The target is an ArpU family transcriptional regulator.

Target sequence: MVLDEIETARRAYYFLKSYKSLHTLAERKNERGAFKDKAVELVTEIEAYRDNLDEVKREIFANLFTKKPKETKKLCDLYKVLCVDKIEYRHLKTEILLDFAKSYRKGALLVYKT

Starting nanobody, numbered sequentially along its chain: EVQLVESGGGVVQPGGSLRLSCAASGFSGDFLIMYWYRQAAGIERELIASIMIFGPEVYVDSVKGRFTISRDNSENTMYLQMNSLRAEDTGLYYCTAVGPREDGDGHENVEYWGQGTLVTVSS

Predicted structure:
């Protein structure tokens, strides 16, 4: 079976984009039970993955998914801080997304070509 | 431009079933998370079910086993199948959906709300 890297990366990207909304749900004072518990579980798992990345990949991951909107850098500024160009950034981003998909819940986000 | 429209509410006897729909328009991407809330008279709005695009479905205990959330991404539509309805399920049911802000750089999610559909469970 051949991994569909494009679709796998897309799934991981959209799953990880949920972080900010899950984080908000996890912090709601009046929310209880299964929704808050699941949100805390997923946020913790995403944060643990982020925190184990090397410095460059961690900054890319954080800027895409986990930073508050006011703390995010525009791509032109991010390229300068990380000393990468647009092509290197694109490759690192894809590498991060595929790596996350492979590690998350024993491959729950993986998609294979038919 | 983004609109969420609920439908399928109505009056039903205890033990009956209803299927709610939430149709979205004006959004070009995929919603990340979609929710159903309900609000009984005089009570704060309650989150009762959620569904992530590639993640788990979650339910509040009072509806678990009776309600099923689902989504059709090709039609940008979410459903709530409600079985074994009880008088306590009476209320206004809202759908919500969360997606990246389309006119930004993708760092901010926006939550959209429908106007609600009324469900009345009475004998």
């Amino acid at each position: 079976m051949v991994l569909d890297e494009i679709e796998t990366a897309r799934r991981a990207y959209y799953f990880l984009k949920s972080y900010k909304s899950l984080h908000t749900l996890a912090e709601r004072k009046n929310e209880r039970g299964a929704f808050k518990d699941k949100a805390v579980e997923l946020v913790t798992e995403i944060e643990a993955y982020r925190d184990n990345l090397d410095e460059v990949k961690r900054e890319i991951f954080a800027n895409l998914f986990t930073k508050k909107p006011k703390e995010t850098k525009k791509l032109c500024d991010l390229y300068k801080v990380l000393c990468v160009d647009k092509i290197e950034y694109r490759h690192l981003k894809t590498e991060i997304l595929l790596d996350f998909a492979k590690s998350y819940r024993k491959g729950a986000l993986l998609v294979y070509k038919t | 431009e983004v609109q969420l429209v609920e439908s399928g509410g109505g009056v039903v006897q205890p033990g009956g079933s209803l299927r709610l729909s939430c149709a979205a328009s004006g959004f070009s991407g995929d919603f990340l998370i979609m929710y159903w809330y309900r609000q009984a008279a005089g009570i704060e709005r309650e989150l009762i079910a959620s569904i992530m695009i590639f993640g788990p479905e979650v339910y509040v205990d009072s509806v678990k086993g009776r309600f099923t959330i689902s989504r059709d991404n090709s039609e940008n539509t979410m459903y709530l199948q409600m079985n074994s309805l009880r008088a306590e399920d009476t209320g206004l049911y809202y759908c919500t959906a969360v997606g990246p802000r389309e006119d930004g750089d993708g760092h901010e999610n926006v939550e959209y709300w429908g106007q609600g559909t009324l469900v009345t469970v009475s004998s």

All structures and binding effects described here are computed predictions, not measurements.

## Trial 1: Pro100Leu

The binder's Pro100, in CDR3, makes no lasting contact with the target. How does Pro100Leu alter predicted recognition?

Result: Predicted recognition improves greatly, and this variant becomes the current lead. Leu100 rests against target Lys17, while binder Asp30 and His107 gain contacts with target Tyr14 and Tyr13, respectively. Leucine probably suits the hydrocarbon stem of the lysine.

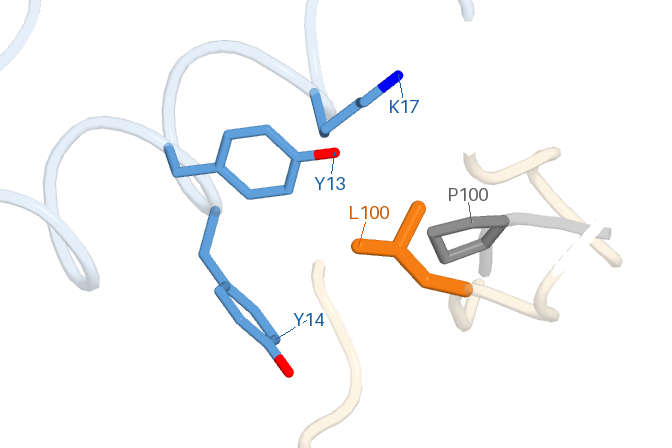
Pro100Leu, with the old side chain in gray, the new in orange, and target Tyr13, Tyr14 and Lys17 in blue. These views use one predicted model apiece and draw its polar contacts as dashes; the description keeps to bonds found in a majority of the models.

## Trial 2: Asp30Lys

Asp30 in CDR1 forms a salt bridge with target Arg10 and touches Tyr14. Say we engineer in Asp30Lys: gain, loss, or no real change in predicted binding?

Result: A predicted gain, and the mutation is kept. Lys30 still touches target Tyr14 but loses the salt bridge. CDR3 trades target Tyr13 for contacts with Lys17, Lys20 and Thr72. These changes do not readily explain the gain.

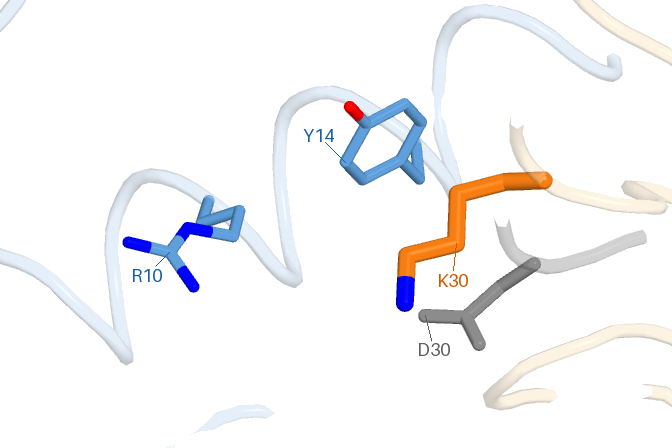
Asp30Lys beside target Arg10 and Tyr14.

## Trial 3: Leu32Asp, Ile33Leu and Gly106Ala

In CDR1, Leu32 lies against target Tyr14 and Lys17, and Ile33 against target Ser18 and Leu22. Binder Gly106 hydrogen-bonds through its backbone to target Lys17. With Leu32Asp, Ile33Leu and Gly106Ala together, is modelled binding tighter, looser or the same?

Result: Much looser in the model, so the current lead stands. Asp32 meets target Ser18 and hydrogen-bonds to Ser21, Leu33 shifts to that same Ser21, and Ala106 has no stable partner. Putting a charge on a nonpolar patch may be costly, but the three effects cannot be separated.

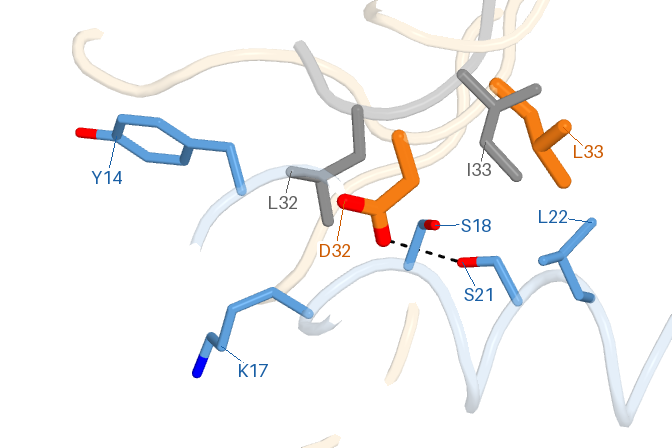
Leu32Asp and Ile33Leu with target Tyr14, Lys17, Ser18, Ser21 and Leu22.

## Trial 4: Gly55Met

Gly55 in CDR2 only grazes target Phe15. Is Gly55Met predicted to strengthen or weaken binding?

Result: It is predicted to weaken binding greatly, and glycine stays. Met55 reaches target Phe15, Leu42 and Arg105, but binder Pro56 comes away from target Lys38 and Leu42, and binder Ile33 from target Ser18. The added bulk seems to displace its neighbours.

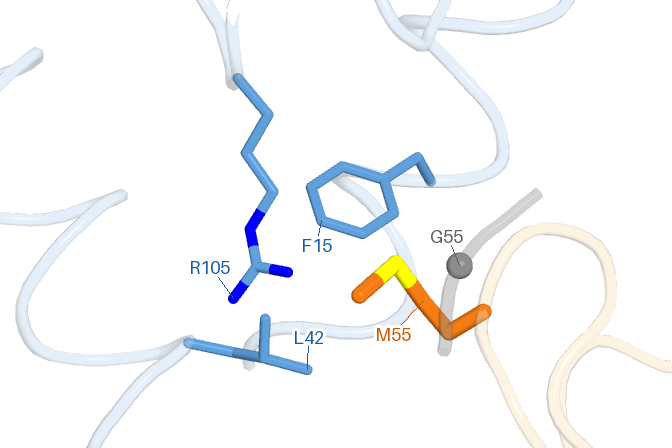
Gly55Met with target Phe15, Leu42 and Arg105.

## Trial 5: Met52Leu, Phe54Tyr and Val98Ile

Binder Met52 contacts target Phe15, Leu22 and Leu42; binder Phe54 contacts target Arg11 and Leu109; and binder Val98 brushes target Ser21. If we swap in Met52Leu, Phe54Tyr and Val98Ile, is the binder expected to hold on any differently?

Result: Yes, it is predicted to hold on better, and all three join the current lead. Leu52 retains target Phe15 and Leu22, Tyr54 keeps the old ring's partners, and Ile98 settles against target Ser21. Binder Glu108 also meets target Pro69. A closer fit is plausible, though this trial cannot credit any one mutation.

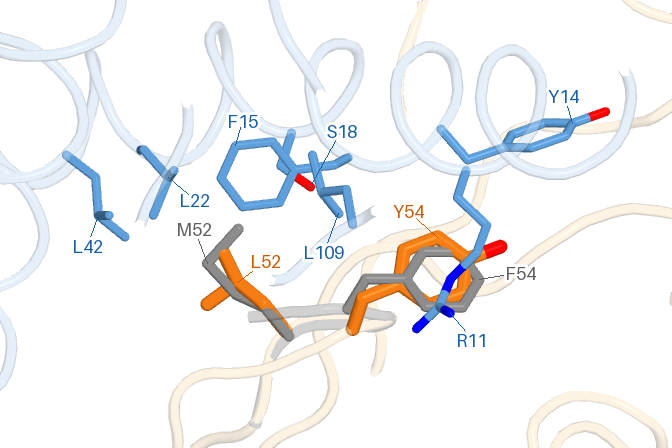
Met52Leu and Phe54Tyr among target Arg11, Phe15, Leu22, Leu42 and Leu109.

## Trial 6: His107Tyr

His107 in CDR3 touches target Thr72 and makes a backbone hydrogen bond to target Lys20. How does His107Tyr alter recognition in the model?

Result: Predicted recognition is essentially unchanged, and histidine stays. Tyr107 lies against target Lys17 and Lys20, hydrogen-bonding to Lys20 and the Leu64 backbone, and binder Glu102 engages target Tyr13. Contacts lost by binder Gly106 and Glu108 may offset these additions.

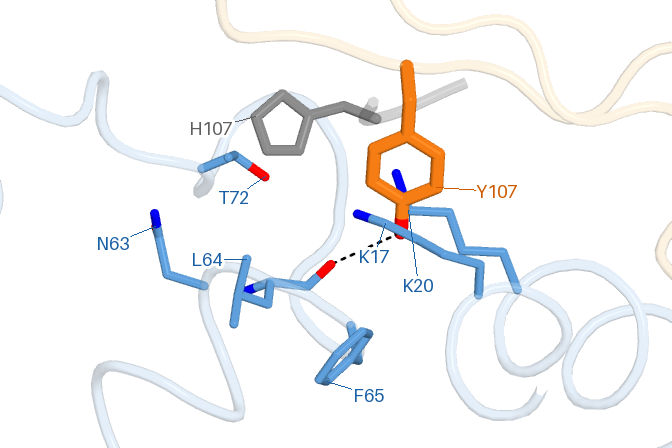
His107Tyr near target Lys17, Lys20, Leu64 and Thr72.

## Trial 7: Leu52Ser

Leu52 in CDR2 sits against target Phe15 and Leu22. Say we introduce Leu52Ser: should we expect a gain, a loss, or no real change?

Result: A loss in predicted binding, so leucine remains. Ser52 makes no persistent contact. It is probably too short and polar for a hydrophobic patch that both leucine and methionine reach.

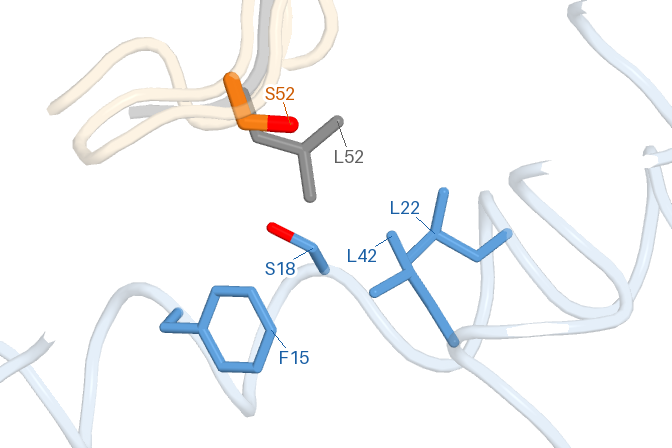
Leu52Ser with target Phe15, Ser18, Leu22 and Leu42.

## Trial 8: Tyr59Phe

Tyr59 in CDR2 only skims target Ala34 and Phe35. What is your verdict on Tyr59Phe: tighter, looser or the same predicted binding?

Result: About the same in the model, and the mutation is not kept. Phe59 touches the same pair just as lightly, suggesting that the hydroxyl contributes little.

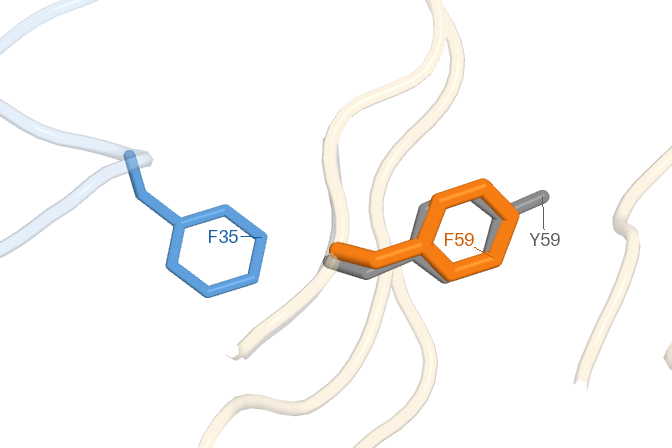
Tyr59Phe beside target Phe35.

## Trial 9: Leu32Met, Pro56Tyr and Val58Tyr

Binder Leu32 contacts target Tyr14 and Lys17. In CDR2, Pro56 meets target Lys38 and Leu42, while Val58 meets target Ala34, Phe35 and Lys38. Are Leu32Met, Pro56Tyr and Val58Tyr together predicted to strengthen or weaken binding?

Result: They are predicted to weaken it sharply, and none is kept. The binder can no longer be placed reliably on the target, so its new contacts are unknown. Two large rings might crowd the surface around target Lys38, but no single mutation can be blamed.

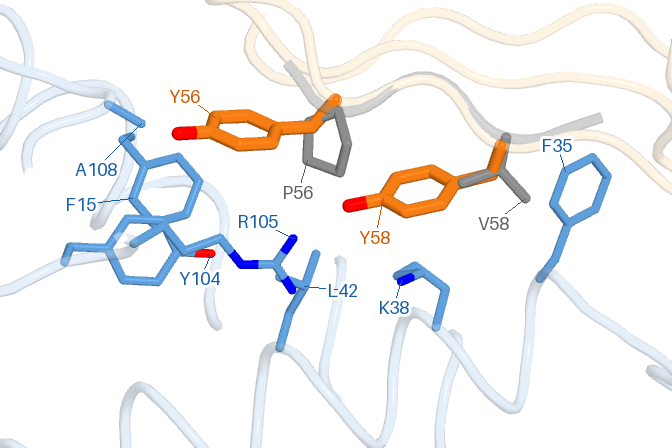
Pro56Tyr and Val58Tyr with target Phe35, Lys38 and Leu42.

## Trial 10: Ile98Val

Ile98 in CDR3 rests on target Ser21. If we restore valine with Ile98Val, does the modelled hold on the target change?

Result: Not really; predicted binding is much as before, and Ile98 stays. Val98 hardly reaches target Ser21, so that contact appears dispensable. The gain in trial 5 therefore probably comes from Met52Leu, Phe54Tyr or both.

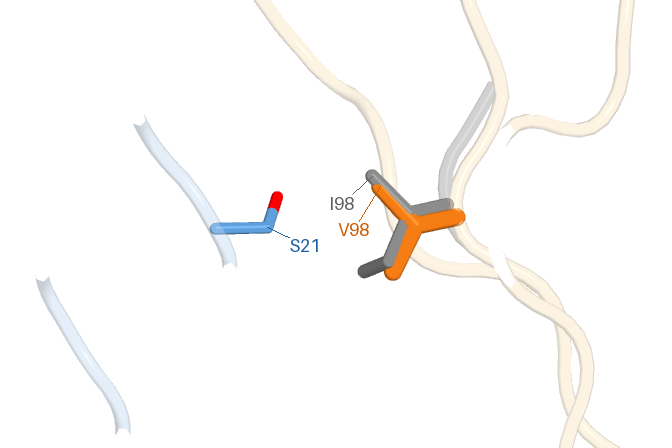
Ile98Val beside target Ser21.

## Trial 11: Gly106Arg

Gly106 in CDR3 hydrogen-bonds through its backbone to target Lys17. How does Gly106Arg alter predicted recognition?

Result: Predicted recognition is about the same, and glycine remains. Arg106 finds no regular partner. CDR3 lets go of target Lys20, Pro69 and Thr72, but binder Glu102 bonds to target Tyr13 and binder His107 meets target Lys17. The loop seems to have several comparable arrangements.

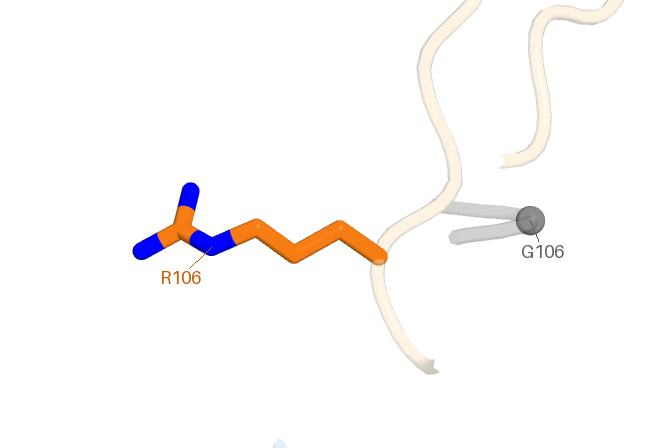
Gly106Arg, with the old binder laid onto the new pose and no target residue close enough to draw.

## Trial 12: Ile53Phe

Ile53 in CDR2 leans on target Tyr14. Say we build in Ile53Phe: gain, loss, or no real change in computed binding?

Result: A large predicted loss, so isoleucine stays. Phe53 still touches target Tyr14, while binder Glu108 leaves target Pro69. The contacts do little to explain so large a drop, though the ring may fit poorly.

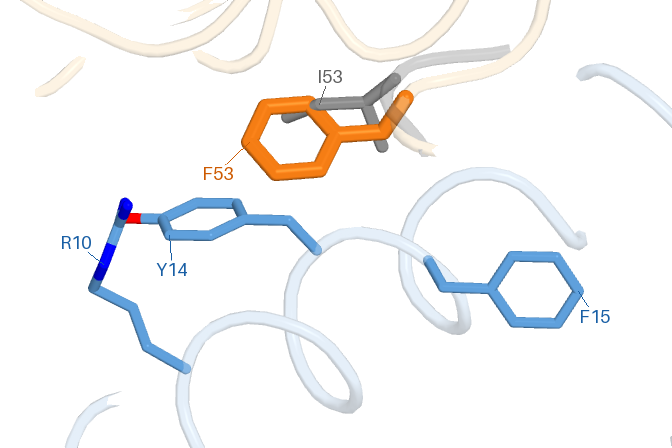
Ile53Phe with target Arg10, Tyr14 and Phe15.

## Trial 13: His107Asn

Binder His107 has its backbone bond to target Lys20 and its contact with Thr72. Does His107Asn make predicted binding tighter, looser or the same?

Result: About the same in the model, and the current lead is unchanged. Asn107 keeps the backbone bond, while contacts with target Thr72 and Pro69 disappear. With histidine, tyrosine and asparagine performing alike, this side chain seems to matter little.

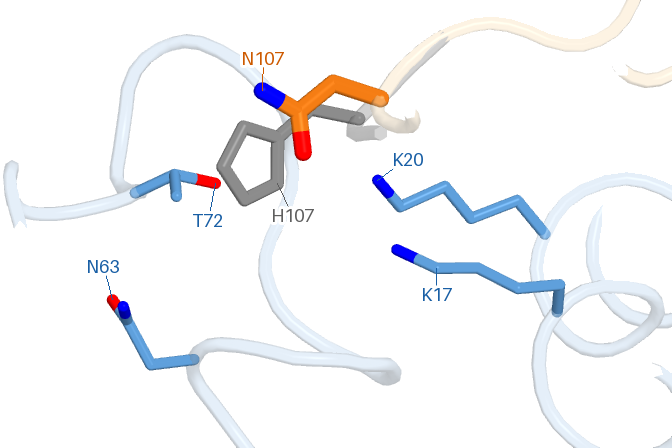
His107Asn near target Lys17, Lys20, Asn63 and Thr72.

## Trial 14: Tyr54Gln

Tyr54 in CDR2 lies against target Arg11 and Leu109. Is Tyr54Gln predicted to strengthen or weaken binding?

Result: It is predicted to weaken binding, so tyrosine remains. Gln54 keeps both partners and adds a hydrogen bond to target Arg11, while binder Glu108 loses target Pro69. A broad aromatic face probably offers the arginine and leucine more than this bond can replace.

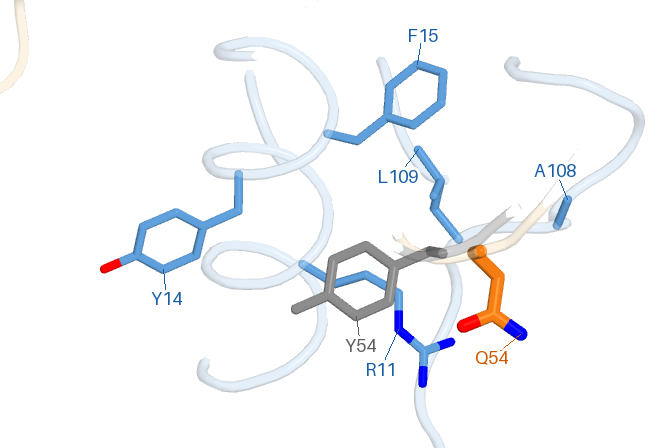
Tyr54Gln with target Arg11, Tyr14, Phe15 and Leu109.

## Trial 15: Lys30Asp

Binder Lys30 touches target Tyr14 and sits near the like charge of target Arg10. If we swap in Lys30Asp, is the binder expected to hold on any differently?

Result: Yes, its predicted hold weakens, and lysine stays. Asp30 restores the salt bridge to target Arg10, but its Tyr14 contact goes, as do CDR3's contacts with target Thr72 and Pro69. As in trial 2, lysine is preferred for a reason that local charge pairing does not explain.

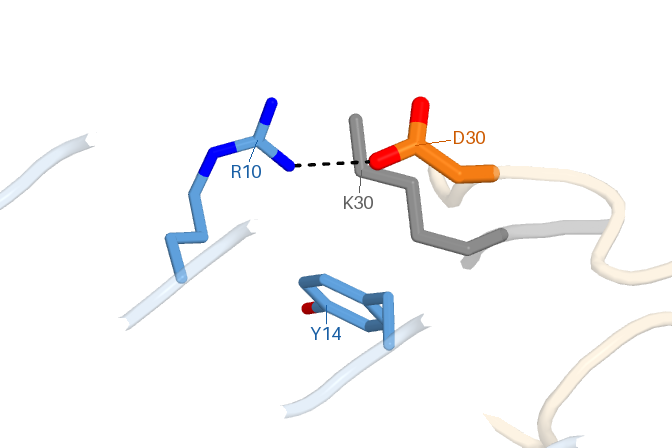
Lys30Asp beside target Arg10 and Tyr14.

## Trial 16: Ser50Leu

Ser50 in CDR2 touches target Phe35. How does Ser50Leu alter modelled recognition?

Result: Predicted recognition is effectively unchanged, and serine remains. Leu50 meets the same ring and finds no further partner, which may be why the extra hydrocarbon brings no benefit.

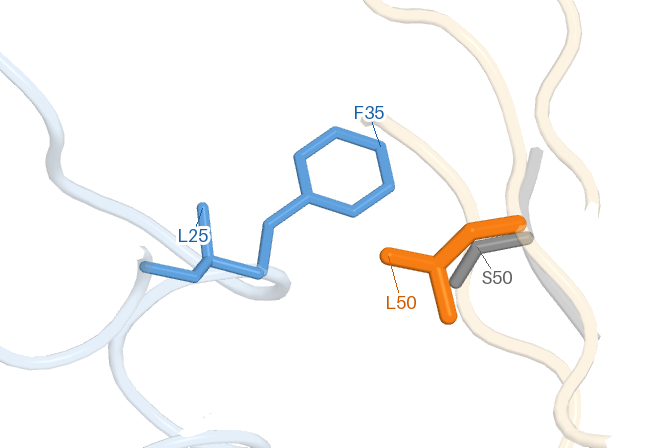
Ser50Leu with target Leu25 and Phe35.

## Trial 17: Ile53Tyr

Binder Ile53 sits against target Tyr14. Say we engineer in Ile53Tyr: gain, loss, or no real change in predicted binding?

Result: A large predicted loss, and the current lead stands. Tyr53 retains target Tyr14, and binder Glu108 again loses target Pro69. Both aromatic replacements do badly, suggesting a limit on size or shape that the contacts alone do not reveal.

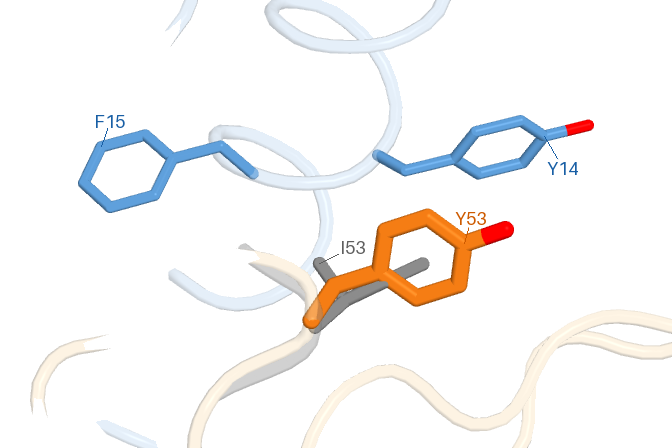
Ile53Tyr beside target Tyr14 and Phe15.

## Trial 18: Leu32Trp

Leu32 in CDR1 rests on target Tyr14 and Lys17. What is your verdict on Leu32Trp: tighter, looser or the same modelled binding?

Result: Much looser in the model, so leucine stays. Trp32 keeps both partners and adds target Ser18, but binder Leu100 loses its contact with target Tyr14, and binder Gly106 its bond to target Lys17. The bulky indole probably pushes CDR3 out of place.

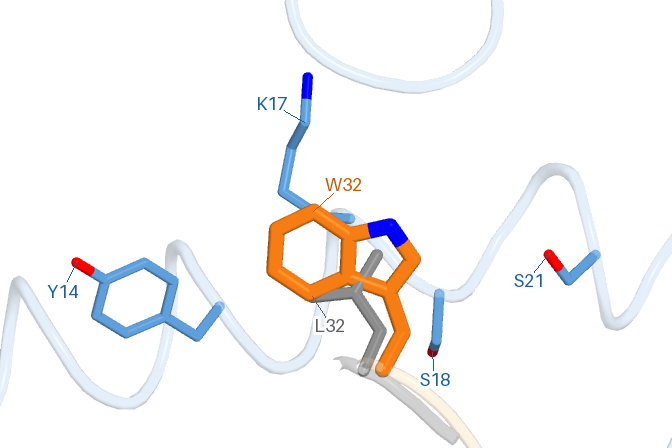
Leu32Trp with target Tyr14, Lys17, Ser18 and Ser21.

## What the predictions favor

The best design is the one reached in trial 5, carrying Asp30Lys, Met52Leu, Phe54Tyr, Val98Ile and Pro100Leu. It is predicted to bind far better than the starting nanobody, and its interface is modelled with confidence.

Final sequence: EVQLVESGGGVVQPGGSLRLSCAASGFSGKFLIMYWYRQAAGIERELIASILIYGPEVYVDSVKGRFTISRDNSENTMYLQMNSLRAEDTGLYYCTAIGLREDGDGHENVEYWGQGTLVTVSS

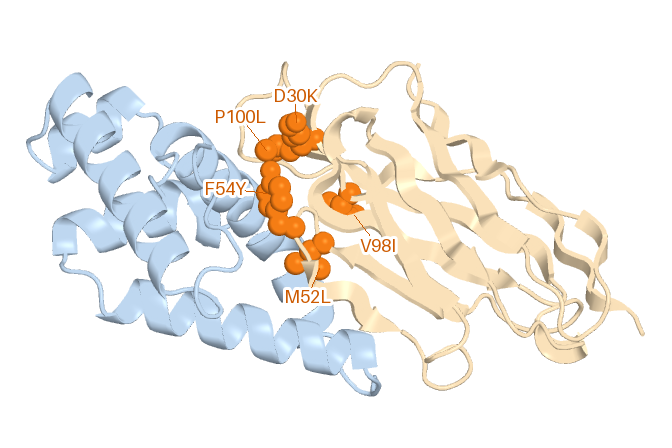
The whole final complex, with the target in pale blue, the binder in pale orange, and side chains that differ from the start as orange spheres.

The predictions favor medium-sized nonpolar side chains against the target's helices. Binder Leu32 and Leu100 cover target Tyr14 and Lys17, binder Ile53 adjoins that same tyrosine, and binder Leu52 meets target Phe15 and Leu22. Binder position 54 does better with an aromatic ring than with glutamine against target Arg11 and Leu109, and position 30 does better with lysine than with aspartate.

Binder Ile33, Pro56 and Val58 extend the interface, although they are changed only in combinations. The contacts of binder Leu47 and Val60 with target Phe35, and the hydrogen bonds of binder Asn109 to target Lys17 and Ser21, remain untested. Binder positions 50, 59, 98, 106 and 107 tolerate the single mutations tried.

The predictions argue against aromatic bulk at binder positions 32 and 53, a long side chain in place of Gly55, and a small polar residue at 52. On this target they favor a close nonpolar fit that leaves neighbouring contacts intact, and an added hydrogen bond or salt bridge is no guarantee of improvement.